# A nanobody against Rubritalea ribosome recycling factor

The target is ribosome recycling factor from Rubritalea.

Target sequence: MEPTSVLEEIEMTMEAAIEHMGVEFGSVRTGKASPSLVENVVVDVKSYGSKMKLRELAVITTPEPRQIMIQPYDASTVEDIDRGIREAQLGFNPVNEGKTLRLPIPELTEERRQEMVKRVKSISEDIKVRLRGCRKDGMDSGKKMKAENVLTEDSLRDFEAEVQEITNKYTKQVDEATASKEAEVMTV

Starting nanobody, numbered sequentially along the chain: QVQLQESGGGLVQAGDSLRLSCAASGRTDSIKIMGWFRQAPGKEREFVAASRFLTRYADSVKGRFTISRNNAKNTVYLQMNSLKPEDTAVYYCVASDKRGKSAEETLAEADYWGQGTQVTVSS

The two are predicted to dock like this:
Amino acid sequence: MEPTSVLEEIEMTMEAAIEHMGVEFGSVRTGKASPSLVENVVVDVKSYGSKMKLRELAVITTPEPRQIMIQPYDASTVEDIDRGIREAQLGFNPVNEGKTLRLPIPELTEERRQEMVKRVKSISEDIKVRLRGCRKDGMDSGKKMKAENVLTEDSLRDFEAEVQEITNKYTKQVDEATASKEAEVMTV
Amino acid sequence: QVQLQESGGGLVQAGDSLRLSCAASGRTDSIKIMGWFRQAPGKEREFVAASRFLTRYADSVKGRFTISRNNAKNTVYLQMNSLKPEDTAVYYCVASDKRGKSAEETLAEADYWGQGTQVTVSS
Repeated sequence: MEPTSVLEEIEMTMEAAIEHMGVEFGSVRTGKASPSLVENVVVDVKSYGSKMKLRELAVITTPEPRQIMIQPYDASTVEDIDRGIREAQLGFNPVNEGKTLRLPIPELTEERRQEMVKRVKSISEDIKVRLRGCRKDGMDSGKKMKAENVLTEDSLRDFEAEVQEITNKYTKQVDEATASKEAEVMTV
Repeated sequence: QVQLQESGGGLVQAGDSLRLSCAASGRTDSIKIMGWFRQAPGKEREFVAASRFLTRYADSVKGRFTISRNNAKNTVYLQMNSLKPEDTAVYYCVASDKRGKSAEETLAEADYWGQGTQVTVSS
């Protein structure tokens, strides 16, 4: 096993943990309008005789931070879309403006914001546990390579410094992303 | 106790390559990290590259510059390809007898600095 290959694997593993954290943070609602809140709503389009996802039926935009605008490609489907959104029971009350739907997004309550902050912190801690596990695996690999005479005592110390520097880099990224997501959640 | 002597600087045109060398003498067995900093006129010194176990590079030079080290000769090299006018600076060889946690930060605070070699890249 080559020392540089081990260090590259550590960095790849930690990068994957950061990518996973990004996906998990994406699941945390912020009270801000986003097409993702409704784009996968299944709409029963009676005139077409089929069920379709909203993103297939309309342009979805966010002209304001707490407003979604839905512009159906086919204006005759507006009522089917309105019904589909209401039946999805997402807590939204569409306003039918004739050829478009406007979807006001209510602010999160203070209680709900606190729940989301707790979720963000929980995700962050889980990622840090993964980083610490990866660091430990790297340190253990270094000791094994020394025992196998691949590394000397001096080069083992250098290897361990590199493992720690990589770990610090990704831990900083976790802390920065966590602070940013928490701030986003607390923004009204 | 460690002396560093740079060589290989000069005047070149944009797109050209240069190779800098830095020979260390004195108590070279104590050296843990070697690297390069540069200082453009009117600017602060900035990190370029470091060699510890891994090599590390400033973002502005990644893919164009390569640091290498010959421990038997106590020499570090900086191969600079695809040079740009913004690479114009005095290049300093730097060495540290400490490992530190961060190669860049440890070299920035290092006691051993060469006198520098001028690299000028004309358009």

All structures and outcomes here are computed predictions that have not been checked by measurement.

## The CDR3 loop at position 100

Consider G to F at binder position 100, which is predicted to worsen binding. G100 only grazes the target's A161, and with a phenyl ring there the model cannot place the binder reliably. The loop may need glycine's small size or flexibility.

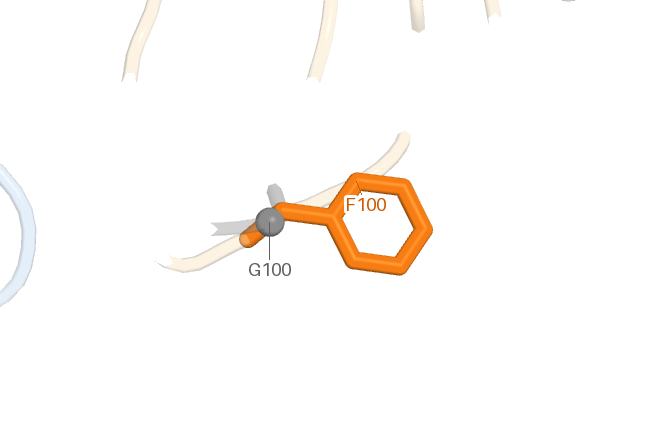
G to F at position 100, with no target residue near enough to draw; close-ups show the old side chain in gray, the new in orange and target residues in blue. The close-ups each come from a single predicted structure, whose polar contacts are dashed; a bond that most other predictions lack is treated as absent in the text.

Of the working design and a candidate with G to W at position 100, the better predicted binder is the working design. The light touch on the target's A161 again gives way to an uncertain complex, suggesting that this spot does not suit large aromatics.

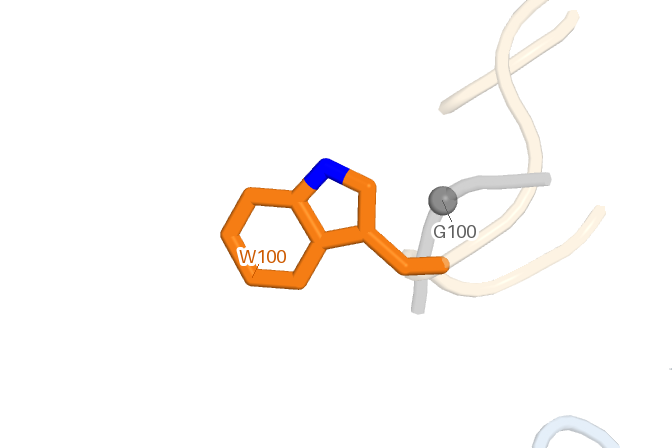
G to W at position 100, overlaid on the working design's pose, with no target residue near enough to draw.

## CDR2 and the target's helices

Changing R to N at position 56 brings a predicted loss in complex formation. The binder's R56 forms salt bridges with the target's E162 and E165 and lies against E165. Asparagine is shorter and neutral, so it cannot supply that charge pairing, and no dependable pose emerges.

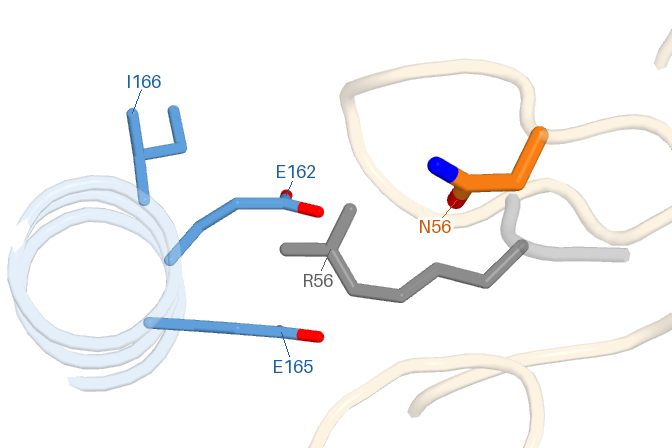
R to N at position 56, with target residues E162, E165 and I166.

On this prediction, F to H at position 53 would make binding weaker. The binder's F53 nestles among the target's P3, L7, L151, D158, F159 and E162, with a backbone hydrogen bond to E162. The histidine candidate has no clear placement, perhaps because a smaller, more polar ring fits this partly hydrophobic patch poorly.

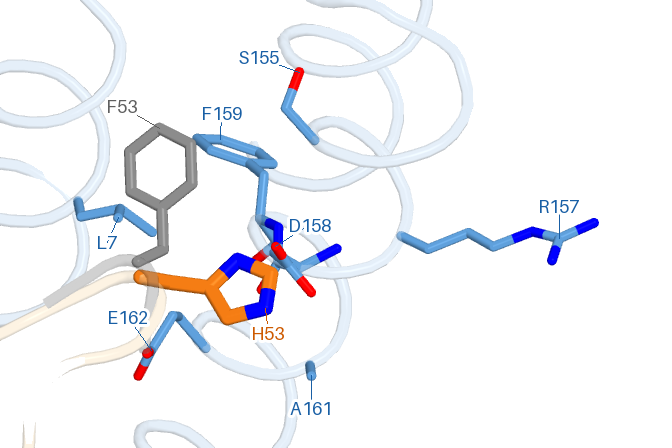
F to H at position 53, overlaid on the working design's pose, near target residues including L7, D158, F159 and E162.

After F to A at position 53, the computed affinity is lower. A methyl group cannot span the patch that the ring covers, and the pose becomes uncertain. Nonpolar character without bulk appears insufficient.

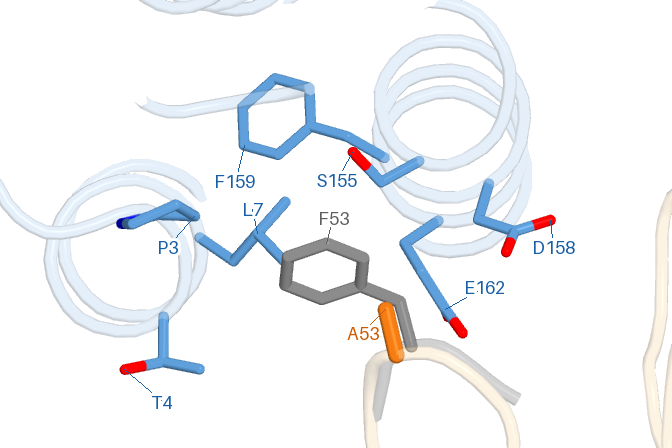
F to A at position 53, overlaid on the working design's pose, near target residues including P3, L7, F159 and E162.

With R to N at position 52, the modelled complex seems more loosely bound. The binder's R52 rests on the target's A161 and forms salt bridges with E162 and E165. With asparagine the model finds no convincing arrangement, which suggests that these glutamates favor a long, positive partner here too.

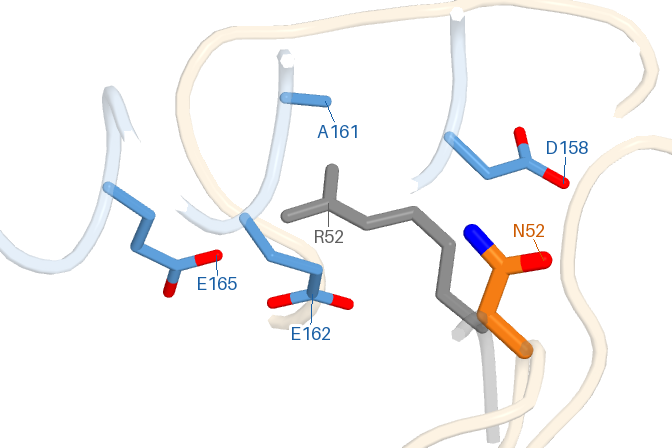
R to N at position 52, overlaid on the working design's pose, with target residues D158, A161, E162 and E165.

## CDR3 and CDR2 along the acidic helix

Consider K to T at position 101, which is predicted to improve binding. The binder's K101 only brushes the target's A161 and E165, making no salt bridge, whereas T101 sits against Q164. A compact side chain that packs may be worth more than an unpaired charge. Although the binder's R99 loses a hydrogen bond to the backbone of the target's D154, this candidate becomes the working design.

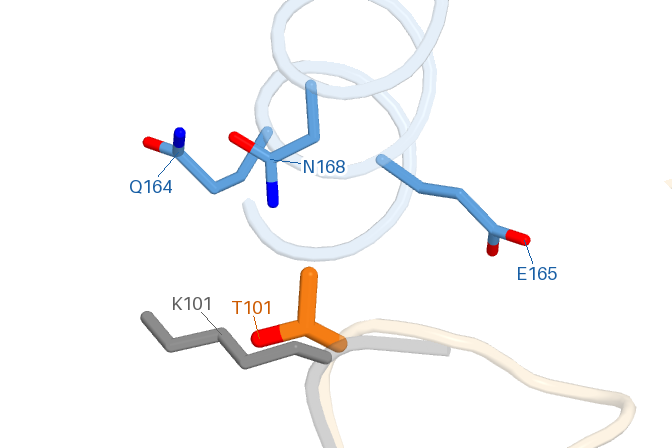
K to T at position 101, with target residues Q164, E165 and N168.

Between the working design and a candidate with R to Y at position 99, the prediction favors the working design by a wide margin. The binder's R99 forms salt bridges with the target's D154 and D158 and lies along R157, D158 and A161. Tyrosine leaves the pose unresolved, possibly because its rigid ring is hard to accommodate against the helix.

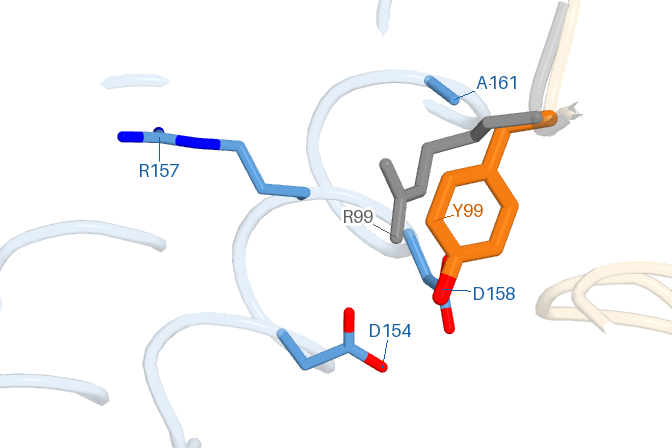
R to Y at position 99, overlaid on the working design's pose, with target residues D154, R157, D158 and A161.

Changing R to N at position 56, now alongside T101, brings a large predicted loss. As before, the mutation removes the charge that pairs with the target's E162 and E165, and no reliable complex results. The threonine evidently does not compensate.

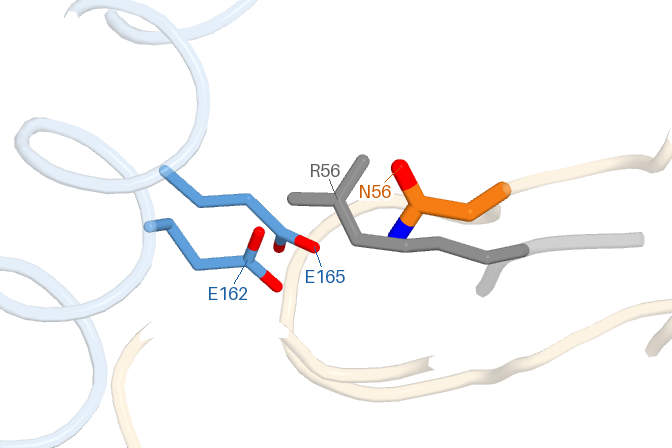
R to N at position 56 in the T101 background, with target residues E162 and E165.

On this prediction, R to S at position 99 would make binding stronger. The binder gives up R99's salt bridges to the target's D154 and D158, and S99 hydrogen bonds to D158 instead. The binder's K32 also gains packing and a salt bridge with D158, while its R52 settles against E162. A small polar residue may leave these neighbors room to engage, which tyrosine would not. The working design now carries S99 and T101.

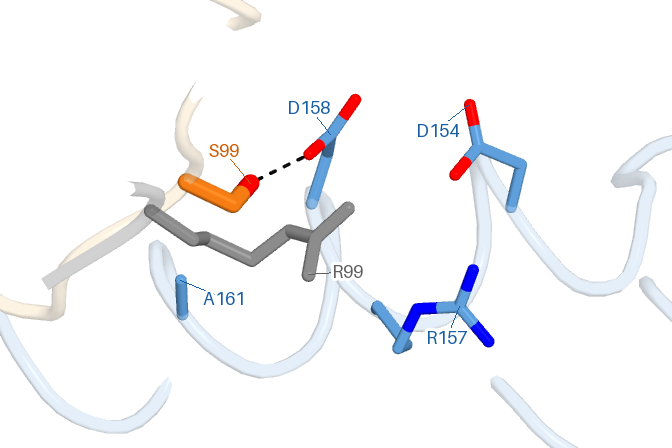
R to S at position 99, with target residues D154, R157, D158 and A161.

After L to F at position 54, the computed affinity is much lower. The binder's L54 fits against the target's L7, E162 and I166, and its backbone hydrogen bonds to E162. Phenylalanine is also hydrophobic, yet the model cannot settle on a pose, so size and shape probably matter here.

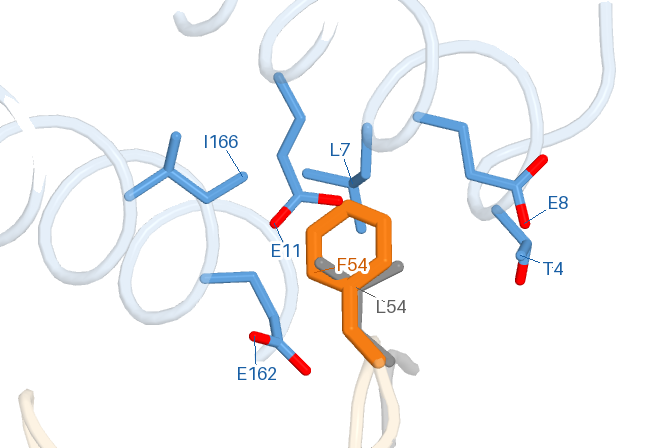
L to F at position 54, overlaid on the working design's pose, near target residues including L7, E162 and I166.

## The CDR1 edge and the neighboring loops

With K to R at position 32, in CDR1, the modelled complex seems more tightly bound. The binder's K32 forms salt bridges with the target's D154 and D158 and leans on D158. R32 both packs against and pairs with D154 alone. Its flat guanidinium group may suit that aspartate, but the contacts do not clearly explain the gain. R32 joins the working design.

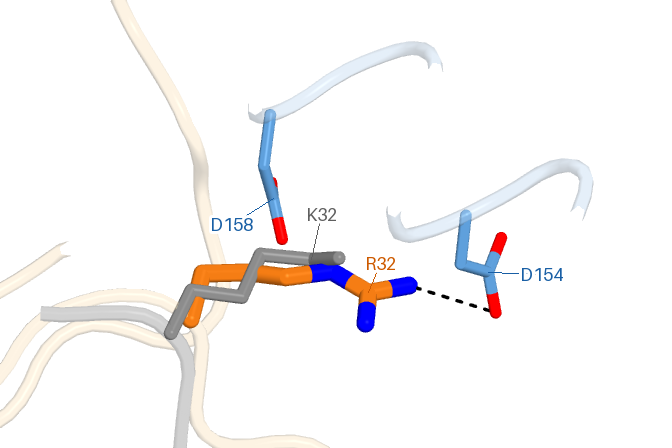
K to R at position 32, with target residues D154 and D158.

Consider R to E at position 56, which is predicted to worsen binding sharply. The binder's salt bridge partner for the target's E162 and E165 becomes a third acid, and the placement is no longer trustworthy. Repulsion likely adds to the loss of positive charge already seen with asparagine.

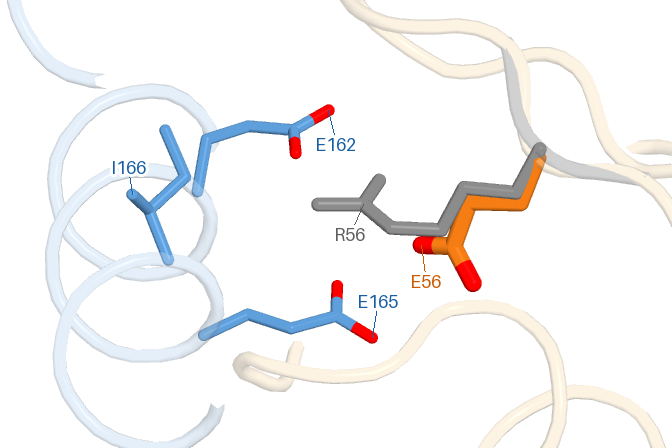
R to E at position 56, overlaid on the working design's pose, with target residues E162, E165 and I166.

Of the working design and a candidate with F to Y at position 53, neither is clearly the better predicted binder. Y53 keeps the backbone hydrogen bond and most of the packing, but no longer touches the target's L151, and the binder's R56 stops packing against E165. Set beside histidine and alanine, this suggests that the six-membered ring is what counts. The working design keeps F53.

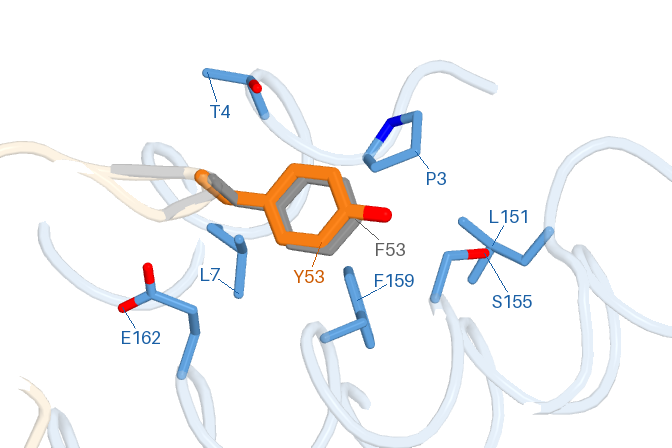
F to Y at position 53, near target residues including P3, L7, L151, F159 and E162.

Changing S back to R at position 99 brings a predicted loss. S99 hydrogen bonds to the target's D158 and rests against it. R99 trades this for a salt bridge with D154, which the binder's R32 already engages in the working design, and lies against the target's R157. That meeting of like charges may offset the new pairing, and S99 stays.

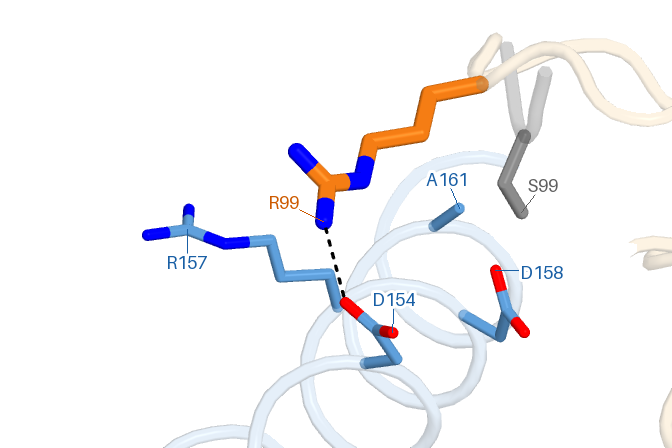
S to R at position 99, with target residues D154, R157, D158 and A161.

## The whole interface

The best design overall carries K to R at position 32, R to S at position 99 and K to T at position 101. It is predicted to bind far better than the starting nanobody, with moderate confidence in the modelled interface.

Final sequence: QVQLQESGGGLVQAGDSLRLSCAASGRTDSIRIMGWFRQAPGKEREFVAASRFLTRYADSVKGRFTISRNNAKNTVYLQMNSLKPEDTAVYYCVASDKSGTSAEETLAEADYWGQGTQVTVSS

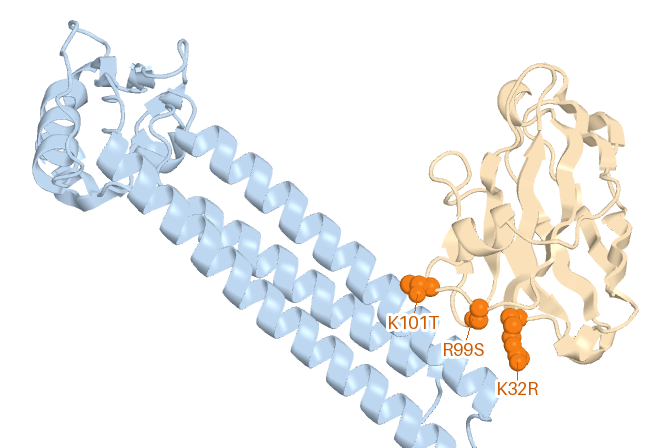
The whole final complex, with the target in pale blue, the binder in pale orange and the mutated side chains as orange spheres.

The predictions favor a binder whose CDR2 combines positive charge with closely fitted hydrophobic groups. Arginines at binder positions 52 and 56 pair with the target's E162 and E165. Position 53 needs a phenylalanine or tyrosine ring against the target's P3, L7 and F159, and position 54 suits leucine against L7 and I166. Backbone hydrogen bonds run from binder positions 53 and 54 to the target's E162, and from the binder's A103 to E165.

Around this core, the predictions favor arginine at binder position 32 for the target's D154, and small polar side chains in CDR3: serine at 99 for D158 and threonine at 101 for Q164 and E165. They disfavor asparagine at 52 or 56, an acid at 56, histidine or alanine at 53, and the aromatics tried at 54, 99 and 100. Although the target's surface is acidic, positive charge appears to help only where it is well placed, and the model prefers to do without it at 99 and 101.